Q: How does a small protein grip a site that mixes greasy side chains with polar groups and exposed backbone? That is the problem posed by FagA, a Pseudomonas protein.

The target sequence: MLDRFQAQSLDNDWHWQANRIRCALAPDDPWLLERFVSLSSQHFRHGRAPAWRAQEVVFRLLLDTAADQALPWHWRCLCLDHAYRPLWALRSLATDTSSRKRLQGLQRRLSSLVLLPSLDFHEPQEGMQRD

The starting minibinder: MEREFYFRVPGGGEIHIKVEKDRLIVKPKKATYREIARAILEVLYEAGLVDNEDIIKYYRILLKFPPTPGKVYKIELNINGRKIEITIYKE

Predicted complex (target, then binder):
């Protein structure tokens, strides 16, 4: 879930795209993820505080998605593969002790993430061949 | 408001969803329940029946209770005090 401050600085469509990622609504469309991460970096670079908040939100979104066992494995892995991008952007914004400390916390969260297997999801009838 | 939505799925399948007021009529072809649930959630948002703040909640609800065996399934969601009826006509 995006925080209230972030929602006020972004339009409703950005929040919808974030939710489409979080729920894997288009799990076979890697361009959704690429566009979202790229746009989020470009959209908020006009101010350090808004840029920081945007990148931290993207990072937490990707990690939360990767950790969600209800989602398809390939989508979770793709989200994790992209998590370095907001983290890299935050490194360039971390110019004081407080922001460097916060960045270290996010780095530890990534390095300590353990991906448990995605849960099977059964149709009530015959077994499924996809998903 | 009446709207129609079409989704393509792997394997040449498709999902047709018609929105009639507070009803969704879902006609899938060669689609898994997960694919159907994703399409339903997207339609609920596009039709204005679910806000961004509740998307994850209703996605989890749809995945928690897959339909029983049979050709017609009915799901009732209570969204902001309104009852939304979803009828799935499986092939």
């Amino acid at each position: 879930m995006l925080d209230r401050f972030q929602a006020q600085s972004l339009d409703n469509d950005w929040h919808w795209q974030a939710n489409r990622i979080r729920c894997a609504l288009a799990p076979d469309d890697p361009w959704l993820l690429e566009r979202f991460v790229s746009l989020s970096s470009q959209h908020f670079r006009h101010g350090r505080a808004p840029a920081w908040r945007a990148q931290e939100v993207v990072f937490r979104l990707l990690l939360d998605t990767a950790a969600d066992q209800a989602l398809p494995w390939h989508w979770r892995c793709l989200c994790l593969d992209h998590a370095y991008r907001p983290l890299w952007a935050l490194r360039s914004l971390a110019t004081d002790t407080s922001s460097r400390k916060r960045l270290q916390g996010l780095q530890r969260r990534l390095s300590s993430l353990v991906l448990l297997p995605s849960l099977d999801f059964h149709e009530p009838q015959e077994g499924m061949q996809r998903d | 408001m009446e709207r129609e939505f079409y989704f393509r799925v792997p394997g040449g399948g498709e999902i047709h969803i018609k929105v009639e007021k507070d009803r969704l009529i879902v006609k899938p072809k060669k689609a898994t329940y997960r694919e159907i649930a994703r399409a339903i959630l997207e339609v609920l948002y596009e039709a204005g029946l679910v806000d961004n703040e509740d998307i994850i909640k209703y996605y989890r609800i749809l995945l928690k209770f897959p339909p029983t065996p049979g050709k017609v399934y009915k799901i009732e969601l209570n969204i902001n005090g309104r009852k939304i009826e979803i009828t799935i006509y499986k092939e």

A: It has to cover the greasy parts while replacing the hydrogen bonds that polar groups lose with water. All structures and binding effects here are computed, not measured. Each round compares swaps in the binder with the baseline, the best design so far.

Q: Would a variant with isoleucine 56 to leucine, tyrosine 59 to phenylalanine and proline 66 to methionine bind the target more or less tightly than the start?

A: More tightly, by prediction, and all three enter the baseline. In the second helix, Leu56 still rests against the target's Arg22. Phe59 stays on the target's Cys23 but gives up tyrosine's hydrogen bond to that backbone and its contacts with Leu25 and Leu71. Met66, in a loop, loses proline's faint contacts. These losses don't explain the gain, and no single swap can take the credit.

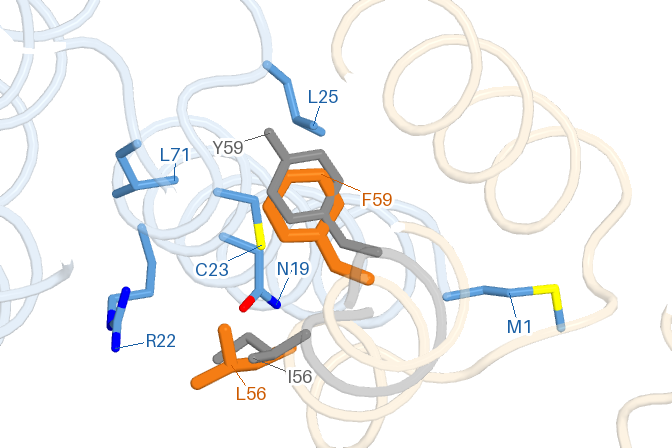
Tyrosine 59 to phenylalanine and isoleucine 56 to leucine, with old side chains gray, new ones orange, and target residues, including Arg22 and Cys23, blue. The close-ups each come from a single predicted structure, whose polar contacts are dashed; the text goes by what most predictions agree on, which may be fewer bonds.

Q: Is leucine 41 to valine, with leucine 63 to glutamate and glutamate 91 to arginine, an upgrade or a downgrade?

A: A large predicted downgrade. Val41 still meets the target's Leu25, but position 63 loses its light touch on the target's Phe121, and the binder shifts. Position 91 makes no lasting contact. A charge beside a greasy patch may be the cost.

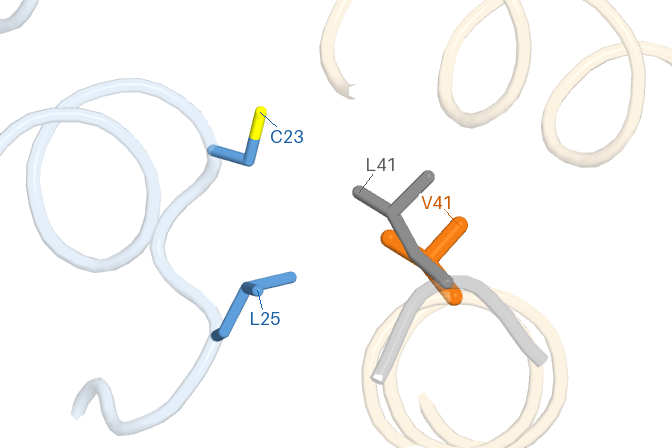
Leucine 41 to valine, beside the target's Cys23 and Leu25.

Q: Do alanine 31 to isoleucine, tyrosine 33 to methionine and tyrosine 45 to phenylalanine push affinity up or down?

A: Far down, in the prediction. Met33 keeps contact with the target's Glu123, which Ile31 now grazes. Phe45, in the first helix, stays against the target's Trp16 but cannot hydrogen-bond to its Asn12, a plausible reason the binder moves.

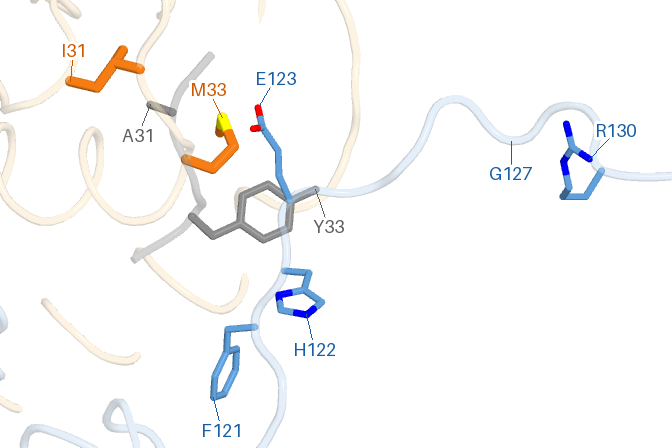
Tyrosine 33 to methionine and alanine 31 to isoleucine, near the target's Glu123 and Arg130.

Q: What about lysine 30 to aspartate, glutamate 35 to leucine and glutamate 42 to arginine? Worth it?

A: Probably not; predicted binding falls steeply, with no reliable placement of the binder. In the baseline, Glu35 and Glu42 form salt bridges with the target's Arg130 and Arg20, and the backbone of Lys30 bonds to that same Arg130. Removing both acids and setting arginine near arginine probably spoils the charge match.

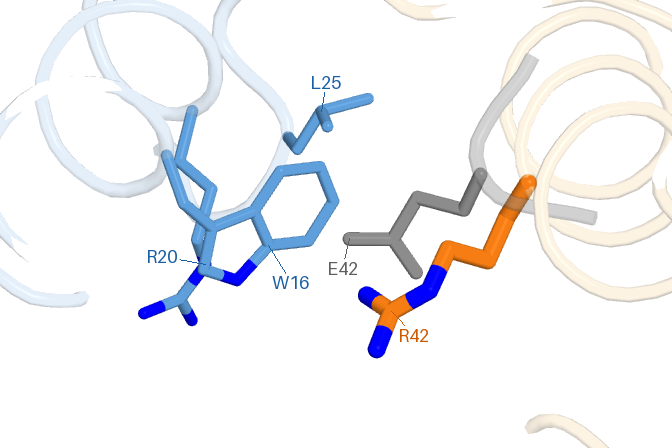
Glutamate 42 to arginine, with the target's Trp16 and Arg20.

Q: Suppose arginine 34 to glutamine is introduced. What happens?

A: Probably little change in predicted binding, so Arg34 stays. From the first helix it hydrogen-bonds to the target's backbone at Ala70 and Leu119. Glutamine keeps the Leu119 bond and the contact with the target's Phe121, which may suffice as the binder resettles.

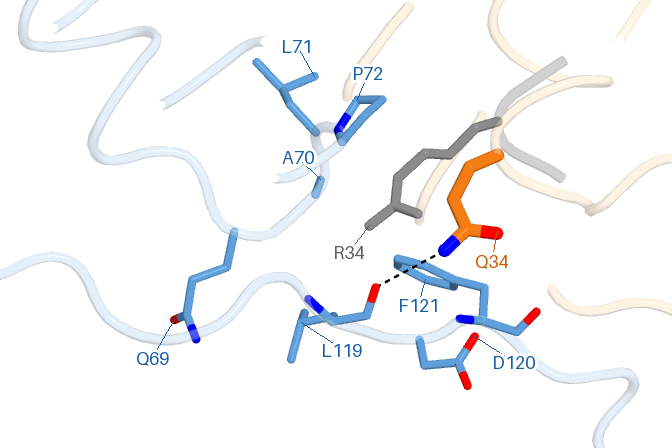
Arginine 34 to glutamine, among the target's Ala70, Leu119 and Phe121.

Q: Would the tyrosine 45 to leucine variant bind better or worse?

A: Much worse, by prediction, with no dependable bound arrangement. Leucine has neither the ring that lies on the target's Trp16 nor the hydroxyl that reaches its Asn12, so greasiness alone seems insufficient.

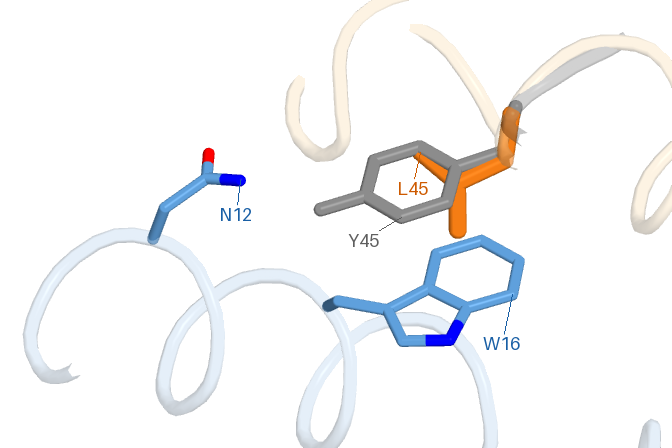
Tyrosine 45 to leucine, overlaid on the baseline's pose by the target's Asn12 and Trp16.

Q: Is proline 67 to tryptophan an upgrade or a downgrade?

A: A severe downgrade is expected. This loop position, previously without steady contact, now reaches the target's Leu119 and Phe121. But the binder shifts, and its Arg38 loses hold of the target's Ala24 backbone and Pro27. The new contact apparently comes at the expense of existing ones.

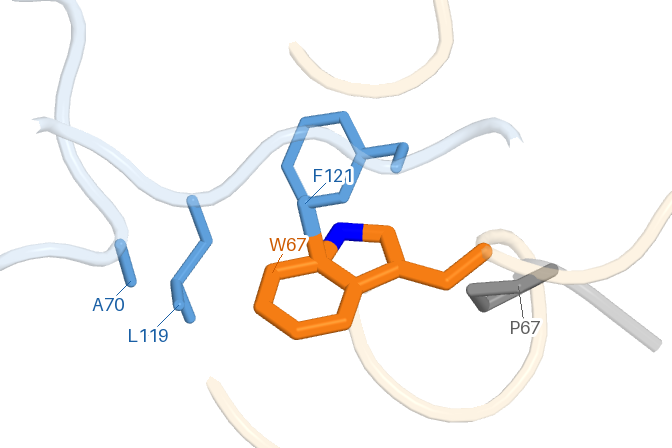
Proline 67 to tryptophan, with the target's Leu119 and Phe121.

Q: Which way does affinity go with arginine 38 to isoleucine, tyrosine 45 to tryptophan and glutamate 91 to aspartate?

A: Sharply down, as modelled. Ile38 and Trp45 still touch the target's Leu25 and Trp16, but the hydrogen bonds to its Ala24 and Asn12 vanish. The binder moves and its Asn52 loses contacts too, while position 91 stays uninvolved. Lost polar anchoring is a likely cause.

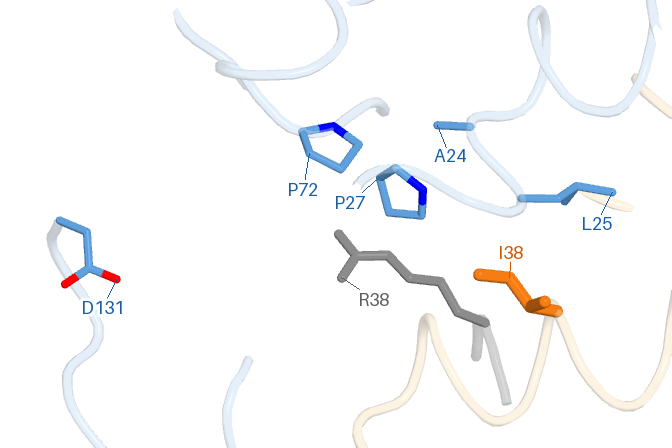
Arginine 38 to isoleucine, near the target's Ala24, Leu25 and Pro27.

Q: Are arginine 38 to glutamate, asparagine 52 to aspartate and proline 67 to glutamate worth making?

A: Probably not; a large loss is predicted, with the binder sitting differently. Asn52, in the second helix, hydrogen-bonds to the target's Asn12, Trp16 and Asn19. Aspartate lacks the amide that donates to backbone carbonyls, and its side chain turns to the target's His15. Glu38 loses the bond to the target's Ala24, while Glu67 gains contact with its Phe121. The missing donors may explain the fall.

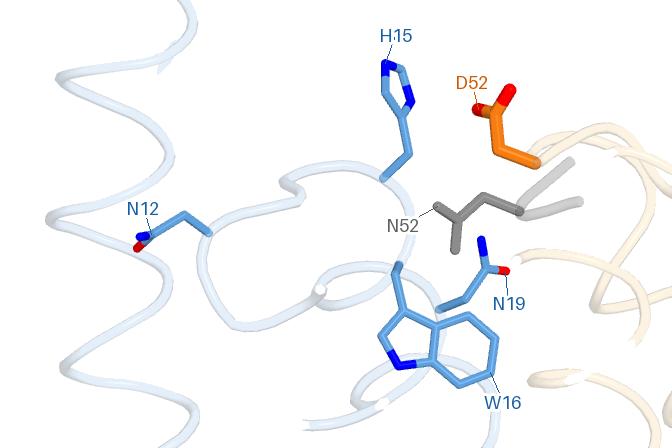
Asparagine 52 to aspartate, among the target's Asn12, His15, Trp16 and Asn19.

Q: Suppose the swap is tyrosine 45 to arginine. What then?

A: Binding is expected to weaken greatly, and no trustworthy pose emerges. Arginine can donate hydrogen bonds, but a flexible, charged chain seems a poor substitute for a rigid ring on the target's Trp16.

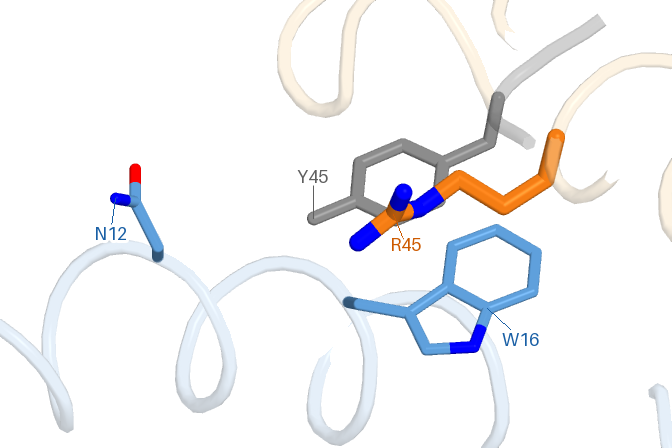
Tyrosine 45 to arginine, beside the target's Asn12 and Trp16.

Q: Is binding better or worse with arginine 38 to tyrosine, leucine 56 to glycine and glutamate 91 to tyrosine?

A: Far worse, by prediction, and the new contacts are uncertain. Tyrosine may not reproduce arginine's bond to the target's Ala24. Glycine removes the side chain lying on the target's Arg22 and tends to loosen helices.

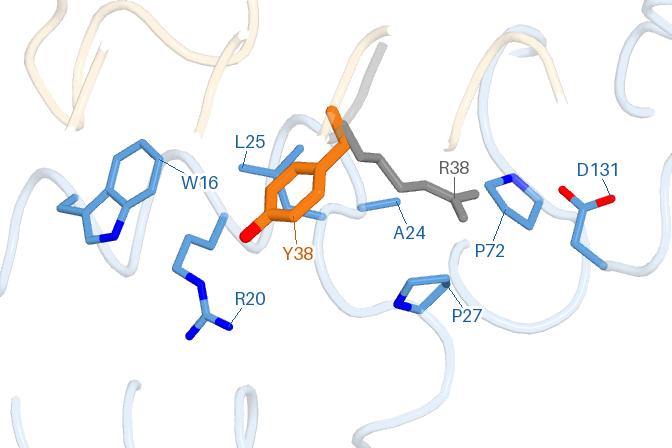
Arginine 38 to tyrosine, overlaid on the baseline's pose near the target's Ala24 and Leu25.

Q: Upgrade or downgrade: proline 10 to tryptophan, arginine 34 to methionine and arginine 38 to glutamate?

A: A major predicted downgrade, without a convincing fit. Pro10 lies against the target's Arg130, and both binder arginines donate hydrogen bonds to target backbone. Neither replacement side chain can do so, which probably contributes.

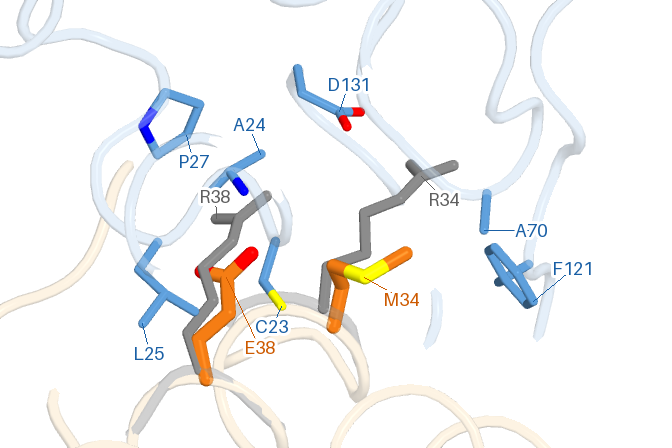
Arginine 34 to methionine and arginine 38 to glutamate, overlaid on the baseline's pose by the target's Ala24, Ala70 and Phe121.

Q: Does tyrosine 45 to phenylalanine, alone, push affinity up or down?

A: Down a long way, as computed. The ring still meets the target's Trp16, but the bond to its Asn12 goes and the binder shifts. Only the hydroxyl differs, so its loss could also account for the third round.

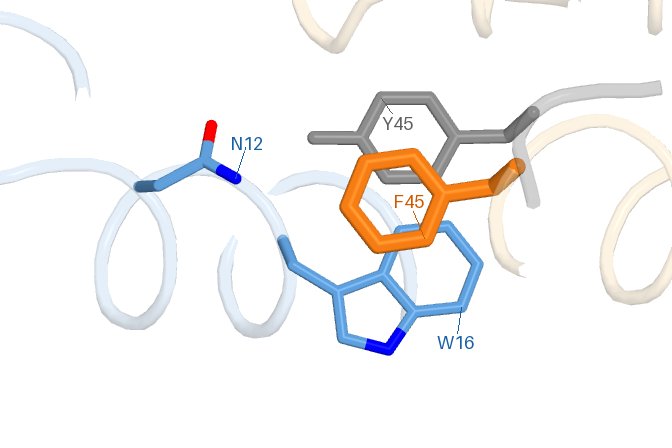
Tyrosine 45 to phenylalanine, with the target's Asn12 and Trp16.

Q: How about arginine 38 to glutamine? Worth it?

A: Probably, yes. A gain is predicted, and Gln38 joins the baseline. From the first helix it hydrogen-bonds to the target's backbone at Cys23 as well as Ala24, keeping contact with Leu25 while leaving Pro27. The shorter, neutral amide seems to suit this backbone better. Nearby, the binder's Thr32 and Arg34 pick up the target's His122 and Leu71, and its Leu41 trades the target's Leu25 for Cys23.

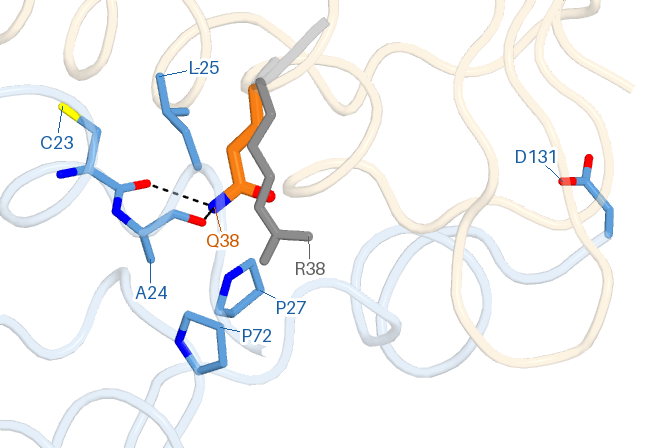
Arginine 38 to glutamine, beside the target's Cys23, Ala24 and Leu25.

Q: Suppose alanine 31 to valine, leucine 63 to glutamate and proline 69 to glutamate go in. What happens?

A: Predicted binding weakens greatly, and the binder sits differently. Loop positions 31 and 69 have no stable contact before or after. Leu63, in the second helix, rests on the target's Phe121, whereas glutamate only brushes its Pro124. Both Glu63 variants fare badly, suggesting a hydrophobic preference, though neither isolates it.

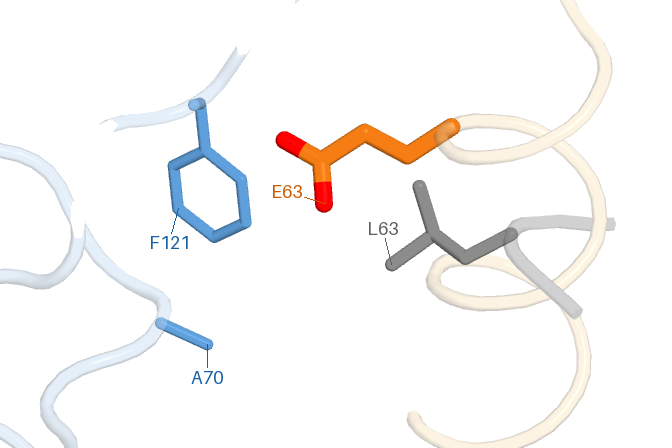
Leucine 63 to glutamate, near the target's Ala70 and Phe121.

Q: With lysine 30 to arginine, phenylalanine 59 to histidine and glutamate 91 to glutamine, would the binder hold the target more or less firmly than the baseline does?

A: Much less firmly, in the prediction. Of these positions, only 59 steadily touches the target. Histidine gains a bond to the target's Cys23 backbone but leaves its Leu71, and the binder's Gln38 loses its own Cys23 bond as the pose shifts. The polar ring may be competing with Gln38.

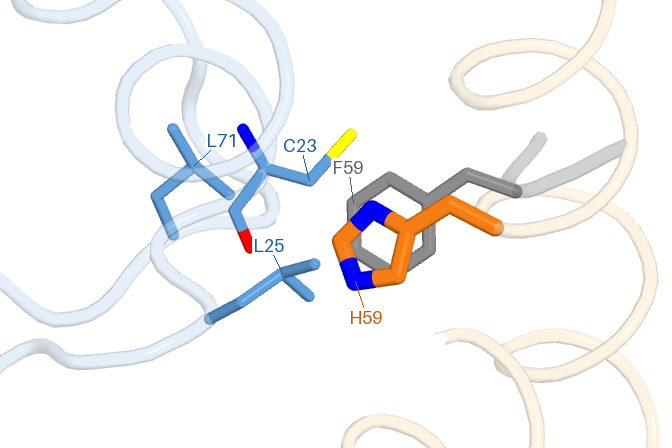
Phenylalanine 59 to histidine, with the target's Cys23, Leu25 and Leu71.

Q: Are glutamate 2 to valine, arginine 60 to lysine and glutamate 91 to glutamine an upgrade or a downgrade?

A: Neither; a sideways move is predicted, and the baseline stands. Lys60 gains a salt bridge with the target's Asp68 but remains near its positive Arg22, which may limit the benefit. Positions 2 and 91 stay out of the interface.

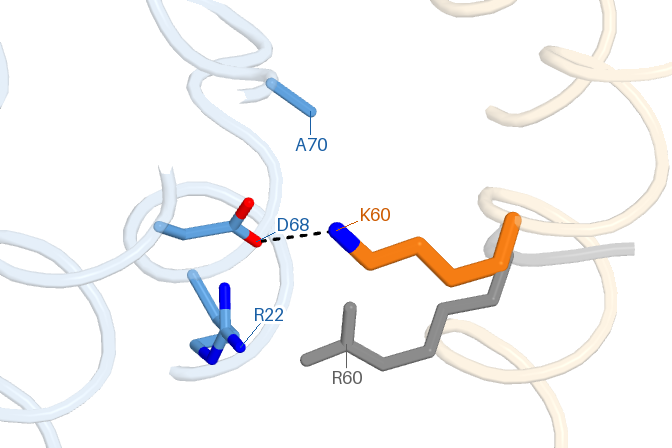
Arginine 60 to lysine, near the target's Arg22 and Asp68.

Q: Which design comes out best overall?

A: The one carrying Gln38, Leu56, Phe59 and Met66, predicted to bind far better than the start: MEREFYFRVPGGGEIHIKVEKDRLIVKPKKATYREIAQAILEVLYEAGLVDNEDILKYFRILLKFMPTPGKVYKIELNINGRKIEITIYKE

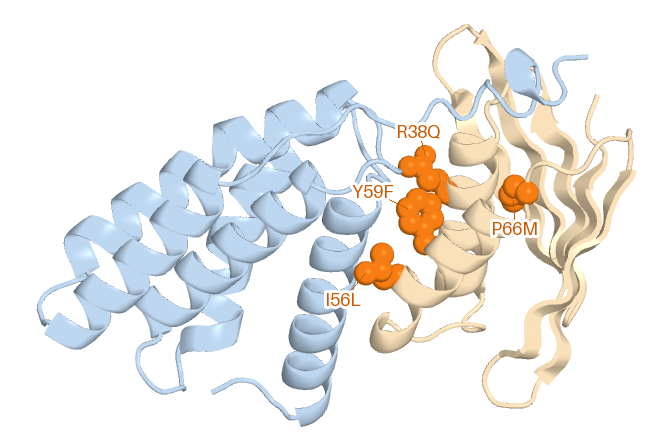
The final complex, with the target pale blue, the binder pale orange and side chains that differ from the start as orange spheres.

Q: So what does this target want from a binder?

A: The predictions favor hydrogen-bond donors facing its backbone: glutamine at binder position 38, asparagine at 52, and arginine or glutamine at 34. Around them they favor hydrophobic cover, with Leu41 and Phe59 on the target's Cys23, Ile55 on its Trp16, Leu56 along its Arg22 and Leu63 on its Phe121. Tyr45 against the target's Trp16 beats every replacement tried, although its bond to the target's Asn12 is absent from the final model, leaving the hydroxyl's role uncertain.

They disfavor replacing Tyr45 or putting tryptophan at 67. Less certainly, since those swaps come in groups, they also disfavor acids at 38, 52 and 63, arginine in place of Glu42, and histidine at 59.